How can an antibody grip a surface crowded with carboxylates? On this site of Alkalihalophilus pyruvate kinase, acidic side chains lie among basic ones and a few hydrophobic groups, largely along strands and loops. Burying a charge costs it its water, so a binder must offer suitable partners in return.

Target sequence: MEKYTVDRIEDGQMAVLLKRDDEKISKDVSLDDLPKGISEGDILSIRFDEQGNIVQAKILKVEKEAALKKANDLLEKLRNKNKKS

Starting antibody Fv: VH: DVQLQESGPSLVKPSQTLSLTCSVTGDSITSGHWSWIRKFPGNRLEYMGYVSYDGKTIYNPSLKSRISITRDTSKNQYYLDLNSVTTEDTATYYCANRALSYWGQGTLVTVSA VL: DIVLTQSPATLSVTPGNSVSLSCRASQSVGKSLHWYQQKSHESPRLLIKFTSKLQSGIPSRFSGSGSGTDFTLSINSVETEDFGMYFCQQSSQFPKTFGGGTKLEIK

A model of the two together, with the target as the first chain:
């Protein structure tokens, strides 16, 4: 099981996942392979099979809340115009 | 509809910086992620990097820190700077969204003395 | 980087016949393999996303299959508008990489 952040949902079909330990590692995955109701900023625990297919994915609510707190603290210091997505 | 259009010089001398502009219409660049891709003679495509919605950039390591992607949100434009070019940088340059579902028309840049 | 190897390099076909284009990845990409068409003097056009998801406006004679390392783009009953270059592209691992292409040409 590896941990990823949902960085962006694009075209209503795709999620861009960033590995939590190294955000230079990104994967594009189909929304069809992820839990229903995911949002940008969600943190997922994912298991891949030997073919690289997602065989299990979970939303990690507690880790999402901790990550949101860290991001909000940083944004308060650097606050600039920010648009809804 | 999202439309992307590349602009910039078609000829650049070796050792100079290649600078291109992508103008985006039909969407705000702060609502998406925006890429540069190039196609070499011989049909080899290379993903160069992208700028994310929040201004972070991710670059292909093959470009060895020669690359810079920036944006101007007030103009709805993003830019490619590629430093210290050689003739091996001759290619058609495309702007596109990160998902690569919308592409510009491409612009050929020749690097020649 | 993940290397994508396309075969054949060139495929000659009479319109009306069906063809299959191969893309093989140097390591597993799951289903994060996409197909593009590029005609002369045009930008790439996305045909199929995530192995088999046909994009809006793309004719149903195009289909894709595969998983992991072996992928196929199929064109059923090729039409004259289908001639051009075809590229596969992976997005399982950064940087995104493309195959070397298959040229589809009239026999």
């Amino acid at each position: 099981m590896e941990k990823y952040t949902v960085d962006r949902i694009e075209d209503g079909q795709m999620a861009v996942l960033l590995k939590r330990d190294d955000e230079k590692i990104s994967k594009d995955v189909s929304l069809d392979d992820l839990p229903k109701g995911i949002s940008e900023g969600d943190i997922l625990s994912i298991r891949f099979d030997e073919q690289g297919n997602i065989v299990q994915a979970k939303i990690l609510k507690v880790e999402k809340e901790a990550a949101l707190k860290k991001a909000n603290d940083l944004l308060e210091k650097l606050r600039n115009k920010n648009k809804k997505s | 509809d999202v439309q992307l259009q590349e602009s910039g010089p078609s000829l650049v001398k070796p050792s100079q910086t290649l600078s291109l502009t992508c103008s985006v219409t039909g969407d705000s660049i702060t609502s998406g992620h925006w890429s540069w891709i190039r196609k070499f003679p011989g049909n080899r495509l290379e993903y160069m990097g992208y700028v994310s919605y929040d201004g972070k950039t991710i670059y292909n390591p093959s470009l060895k820190s020669r690359i810079s992607i920036t944006r101007d949100t007030s103009k709805n434009q993003y830019y490619l700077d590629l430093n210290s070019v050689t003739t091996e940088d001759t290619a058609t340059y495309y702007c596109a969204n990160r998902a690569l579902s919308y592409w510009g028309q491409g612009t050929l840049v020749t690097v020649s003395a | 980087d993940i290397v994508l190897t396309q075969s054949p390099a060139t495929l000659s076909v009479t319109p009306g016949n069906s063809v299959s284009l191969s893309c093989r990845a140097s390591q597993s990409v799951g289903k994060s393999l996409h197909w593009y068409q590029q005609k002369s003097h045009e930008s790439p056009r996305l045909l199929i996303k995530f192995t088999s998801k046909l994009q809006s406006g793309i004719p149903s004679r195009f289909s894709g299959s595969g998983s992991g390392t072996d992928f196929t783009l199929s064109i059923n009953s090729v039409e004259t508008e289908d001639f051009g270059m075809y590229f596969c592209q992976q997005s399982s691992q950064f940087p995104k990489t493309f195959g070397g292409g298959t040229k589809l040409e009239i026999k």

Binder residues carry HC (heavy chain, VH) or LC (light chain, VL), and all others belong to the target. Numbering is sequential along each chain. All structures come from modelling, and the binding effects are predicted from them rather than measured. Each variant is built on and compared with the best design so far, called the reference.

Q: What do LC K53Y and LC S91K do to the starting design?

A: The variant is predicted to bind far worse, with no reliable pose. In the reference, LC K53 forms a salt bridge with D32, and LC S91 hydrogen-bonds to D28 through both backbone and side chain. Losing the bridge or crowding D28 could be responsible.

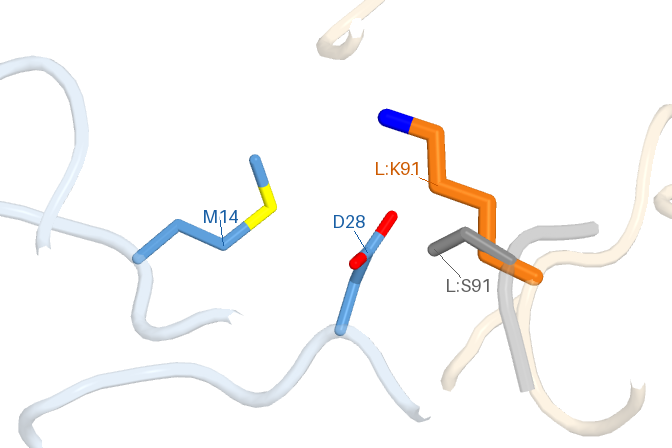
LC S91K beside target M14 and D28, with the old side chain gray, the new one orange and target residues blue. In every panel, a dashed line is a polar contact in that particular model; the text goes by what most predictions agree on, which may be fewer bonds.

Q: How do HC D54R and LC K96S fare?

A: Predicted binding is far better, and this becomes the reference. LC S96 gives up a salt bridge to D28, while HC 54 has no steady contact before or after. Elsewhere, HC K56 pairs with E23, and HC H33 and HC A99 gain contacts with E10. Replacing an acid with a base may suit this acidic surface, but the edited residues' own contacts do not explain the gain.

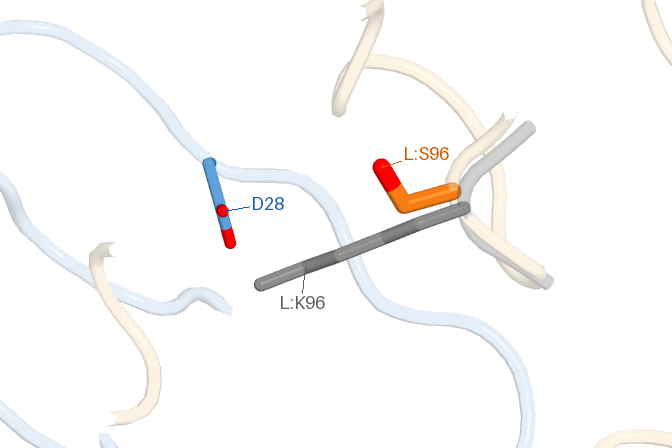
LC K96S with target D28.

Q: What follows from HC K56N, HC S101Y, LC S28V and LC S32R?

A: This variant is predicted to bind far worse, and its placement is uncertain. The edits replace the salt bridge partner of E23 and three serines that hydrogen-bond to D11 and the backbones of E50 and D28. Larger residues may not fit those close approaches.

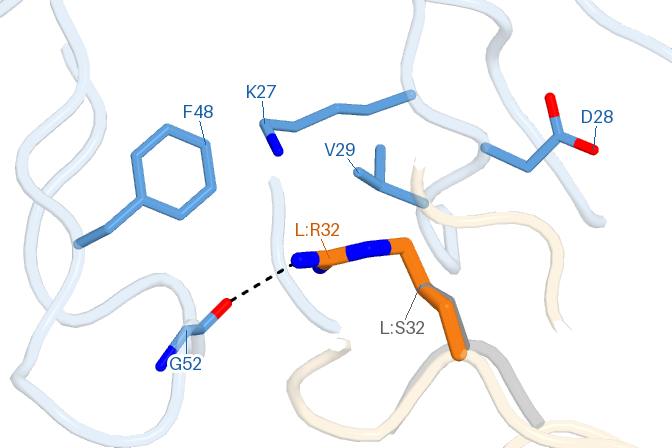
LC S32R among target K27, D28, V29, F48 and G52.

Q: What about LC S91T with LC S92A?

A: The pair is predicted to bind worse. Both CDR-L3 positions keep their backbone hydrogen bonds, but their side-chain bonds to D28 and K27 disappear, and HC R98 stops packing against E10. The lost polar contacts plausibly cost something together.

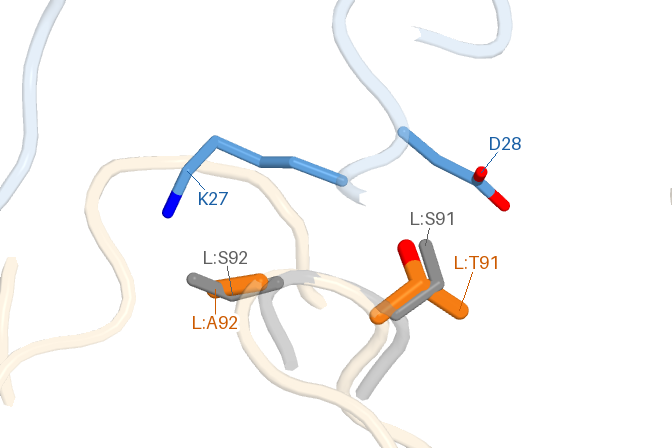
LC S91T and LC S92A beside target K27 and D28.

Q: How do HC A99S and LC G30S compare?

A: The variant is predicted to bind better and takes over as the reference. HC S99, in CDR-H3, keeps alanine's contacts with E10 and M14 and adds hydrogen bonds to E10 and D11. A hydroxyl can serve carboxylates while adding little bulk. In CDR-L1, LC S30 trades a backbone bond to Q51 for packing on G52 and N53 and a hydrogen bond to N53. HC N97 also gains a bond to E10. Either edit may carry the benefit.

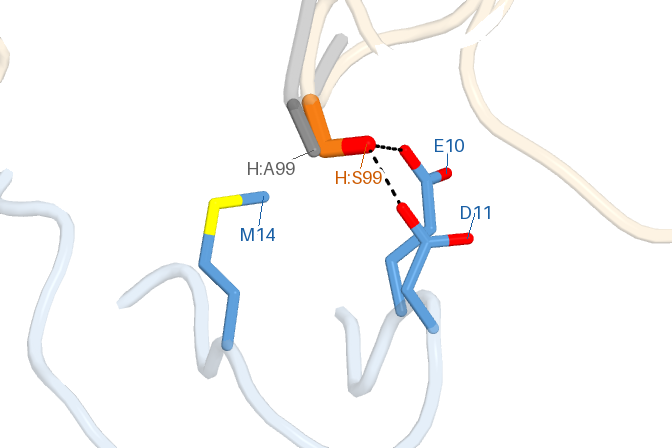
HC A99S with target E10, D11 and M14.

Q: What happens with HC H33G and HC Y53S?

A: They are predicted to bind worse. HC H33 hydrogen-bonds to D7 and rests against R8, whereas glycine only grazes the target. HC 53 makes slight contact either way. A new salt bridge from HC R54 to D7 apparently cannot make up for removing the two rings.

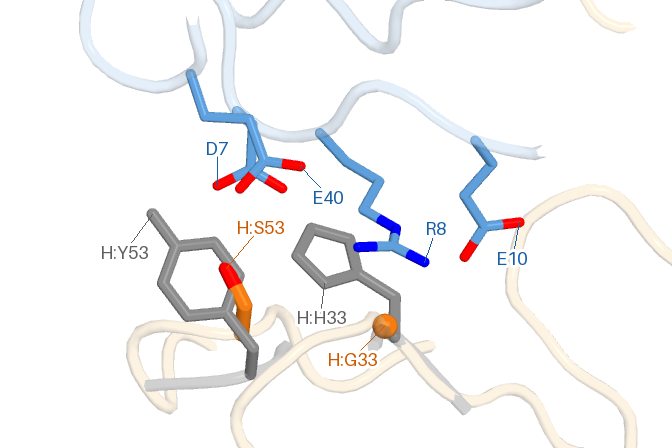
HC H33G and HC Y53S near target D7, R8, E10 and E40.

Q: What is the effect of HC R98N and LC S92W?

A: Predicted binding is far worse. Tryptophan gains packing against K27, F48 and G52, but asparagine loses the salt bridge to D28 and the packing on V16 that HC R98 provides. Arginine's reach and charge are probably missed, although the bulky tryptophan may also disturb the fit.

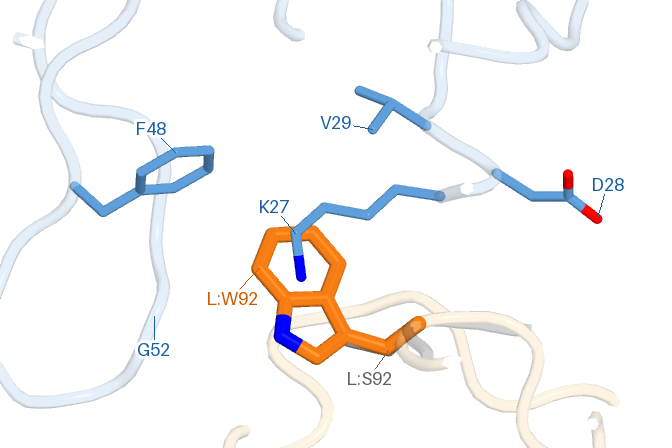
LC S92W among target K27, D28, V29, F48 and G52.

Q: How do HC H33G, HC K56R, HC I58K and LC S52D fare?

A: The set is predicted to bind far worse. HC K58 reaches the backbones of E23 and K24, but HC R56 fails to keep the E23 salt bridge, and HC G33 loses D7 and R8. LC 52 stays out of steady contact. The pose shifts, and HC N97 and HC S99 lose their hydrogen bonds to E10, a likely cost.

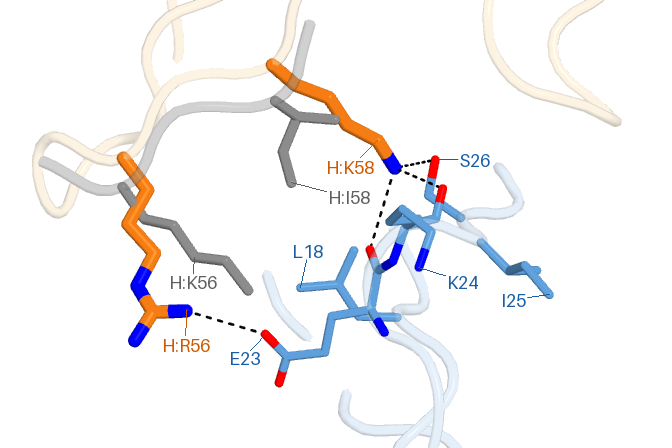
HC I58K and HC K56R beside target L18, E23, K24, I25 and S26.

Q: What comes of HC K56F, HC I58L, LC S91T and LC S92M?

A: This combination is predicted to bind better and becomes the reference. In CDR-H2, HC F56 exchanges the E23 salt bridge for packing on L18 and E23, and HC L58 settles against K24. LC M92 packs against K27, while LC T91 keeps the backbone bond to D28 but loses the side-chain one. HC Y53 also gains a hydrogen bond to E40. Charged side chains have nonpolar stems, and covering these may explain the gain.

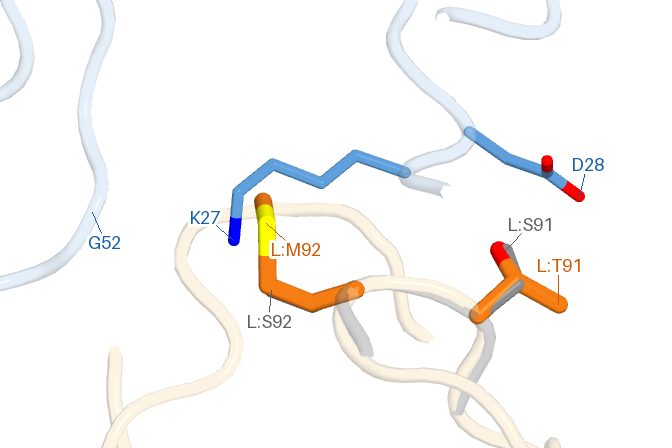
LC S91T and LC S92M with target K27, D28 and G52.

Q: What do HC Y102K and LC F50Y change?

A: The variant is predicted to bind far worse, and no dependable pose emerges. HC Y102 only brushes D11 in the reference, while LC F50, in CDR-L2, lies against M14, D28, V29 and S30. An added hydroxyl may not fit there, though HC K102 could instead disturb its own loop.

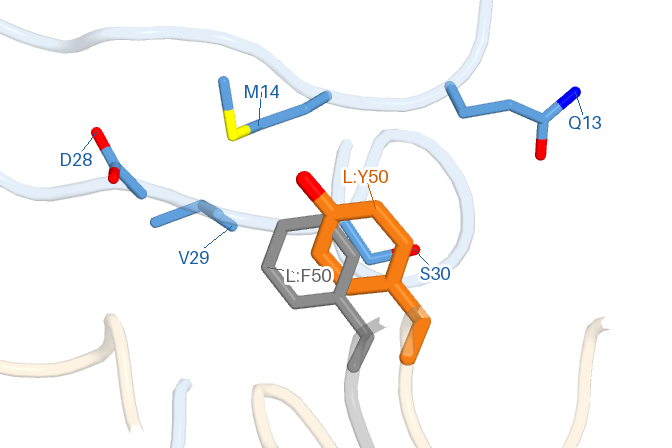
LC F50Y among target Q13, M14, D28, V29 and S30.

Q: What about HC G32D, HC Y50L, HC Y53N and HC S99L?

A: Together they are predicted to bind far worse. HC D32 gains a salt bridge to R8 but sits near the like charge of E10. HC L99 keeps its packing yet loses every hydrogen bond to E10 and D11. HC N53 lets go of E40, and HC L50 loses tyrosine's faint contacts. Leaving carboxylates short of partners probably outweighs the new bridge.

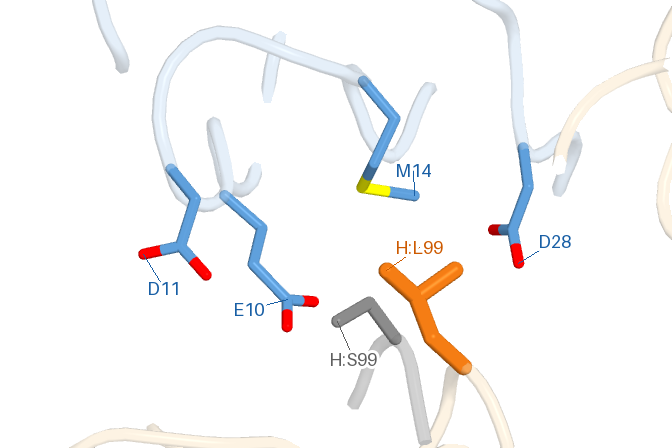
HC S99L with target E10, D11, M14 and D28.

Q: How do LC Q55M and LC T91S compare?

A: Predicted binding is about the same, so the reference stays. LC S91 restores a hydrogen bond to D28, while LC M55 loses one to Q13. The effects may cancel, or both may be small.

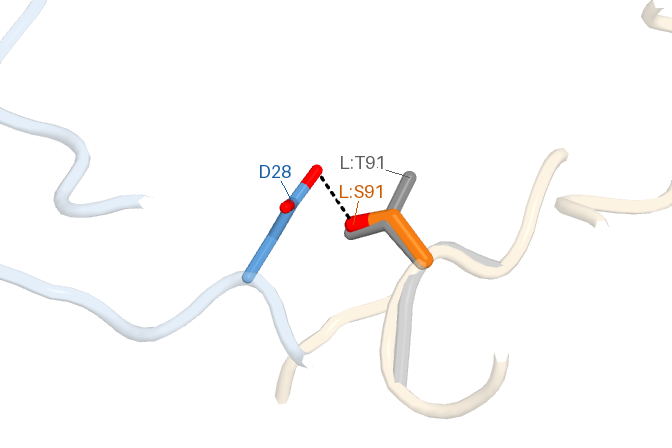
LC T91S beside target D28.

Q: What happens with HC R98K and LC F50D?

A: The pair is predicted to bind far worse, without a trustworthy pose. Lysine keeps the charge of HC R98 but offers fewer hydrogen-bond donors. Aspartate replaces the ring lying on M14 and V29 with an acid that would sit near D28, probably a poor match.

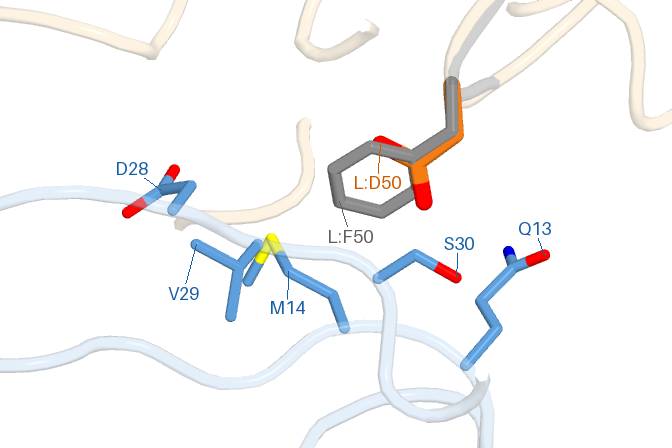
LC F50D, laid onto the reference pose, with target Q13, M14, D28, V29 and S30.

Q: What results from HC G32A, LC S30T, LC F50T and LC Q55W?

A: This set is predicted to bind far worse and cannot be placed with confidence. Threonine offers much less surface than LC F50. The other edits add bulk near R8, N53 and Q13, so the cause remains open.

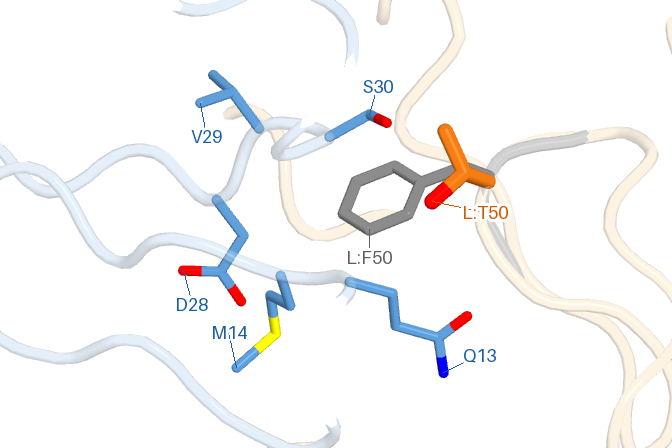
LC F50T, laid onto the reference pose, near target Q13, M14, D28, V29 and S30.

Q: How do HC N97R, LC S30H, LC F50L and LC T91H fare?

A: The variant is predicted to bind far worse. LC H30 gains contacts with D33 and I54, and LC H91 adds a hydrogen bond to D28. However, LC L50 no longer reaches D28 or V29, and HC R97 abandons E10 and approaches the like charge of R8. Positive charge seems useful only where its neighbours suit it.

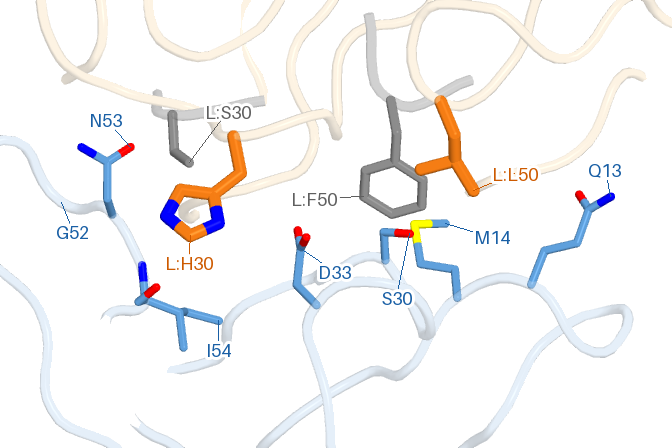
LC S30H and LC F50L with target Q13, M14, S30, D33, G52, N53 and I54.

Q: What is the effect of HC Y53L and LC K49Y?

A: Predicted binding is far worse. Leucine loses the hydrogen bond and packing that HC Y53 offers E40. LC Y49, in the framework, keeps its packing on Q13 and adds a hydrogen bond, but removes a positive charge. Both losses may matter, and packing on E10 and K27 also thins.

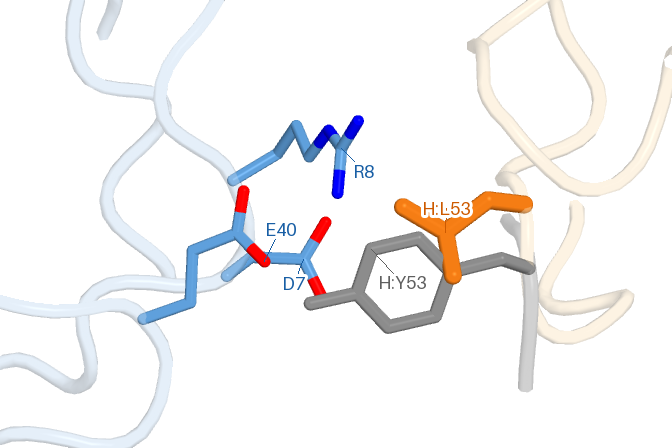
HC Y53L near target D7, R8 and E40.

Q: What follows from HC Y50G, HC S52A, HC R98K and LC T91D?

A: These edits are predicted to bind far worse. HC K98 keeps the D28 salt bridge but loses the backbone bond to E10, and HC G50 and HC A52 give up light contacts around D7. LC D91 loses the backbone bond to D28 and sets one carboxylate against another, a likely source of repulsion.

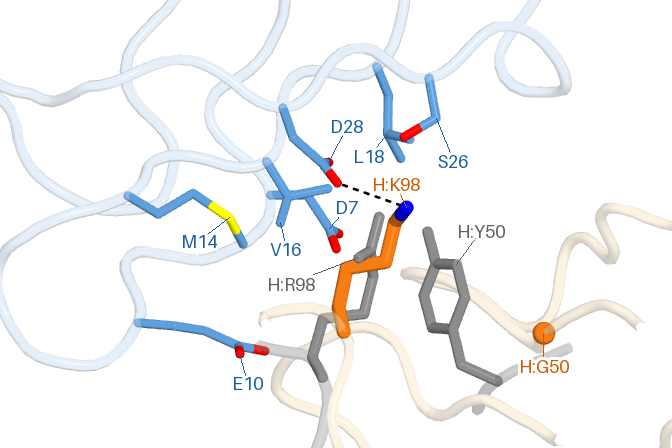
HC R98K and HC Y50G with target D7, E10, M14, V16, L18, S26 and D28.

Q: What do HC H33K, HC R98Y, LC S28V and LC F50Q do?

A: The variant is predicted to bind far worse, with its pose unresolved. The edits replace residues contacting R8, D28, Q51 and M14, among others. Disturbing so much of the interface at once prevents singling out a cause.

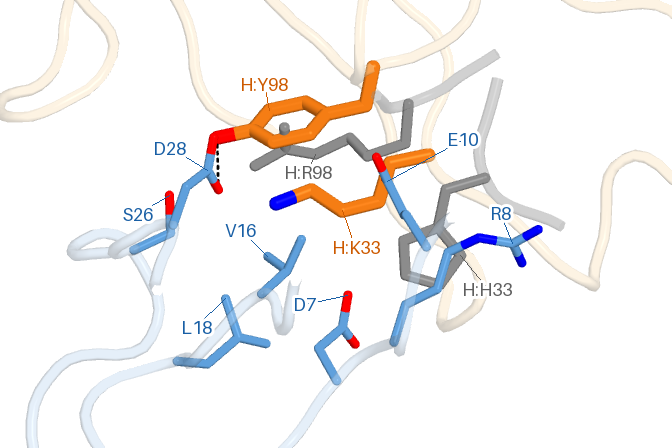
HC R98Y and HC H33K with target D7, R8, E10, V16, L18, S26 and D28.

The best design overall carries HC D54R, HC K56F, HC I58L, HC A99S, LC G30S, LC S91T, LC S92M and LC K96S. It is predicted to bind far better than the start, with a confidently modelled interface.

Final design: VH: DVQLQESGPSLVKPSQTLSLTCSVTGDSITSGHWSWIRKFPGNRLEYMGYVSYRGFTLYNPSLKSRISITRDTSKNQYYLDLNSVTTEDTATYYCANRSLSYWGQGTLVTVSA VL: DIVLTQSPATLSVTPGNSVSLSCRASQSVSKSLHWYQQKSHESPRLLIKFTSKLQSGIPSRFSGSGSGTDFTLSINSVETEDFGMYFCQQTMQFPSTFGGGTKLEIK

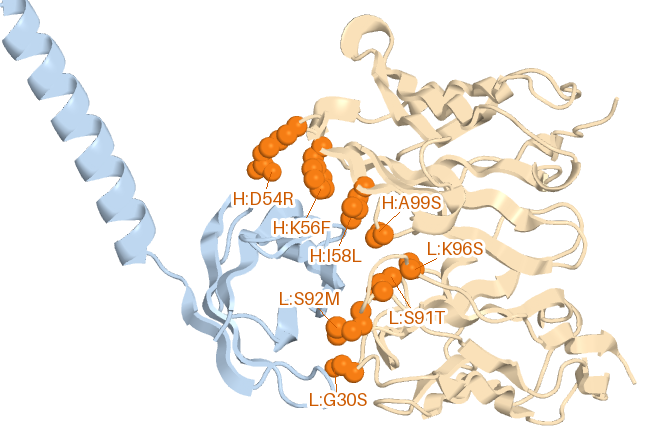
The final complex, with the target pale blue, the binder pale orange and side chains that differ from the start as orange spheres.

The predictions favor a well-placed partner for each central carboxylate: HC N97 and a small hydroxyl at HC 99 for E10, serines at HC 99 and HC 101 for D11, and HC R98 for D28. Serine or threonine at LC 91 pairs with the D28 backbone. Further out, HC R54, LC K53 and LC K31 form salt bridges with D7, D32 and D33, while hydroxyls on HC Y53 and LC S30 serve E40 and N53.

They also favor packing from LC F50 over M14 and V29, HC H33 against D7 and R8, and hydrophobic side chains at HC 56, HC 58 and LC 92 against L18, K24 and K27. Every variant replacing LC F50, HC R98, HC H33 or HC Y53 is predicted to bind worse, though always alongside other edits. Keep those residues, and avoid acids beside D28 or E10, positive charge at HC 97 near R8, and bulk that costs the hydrogen bonds to E10.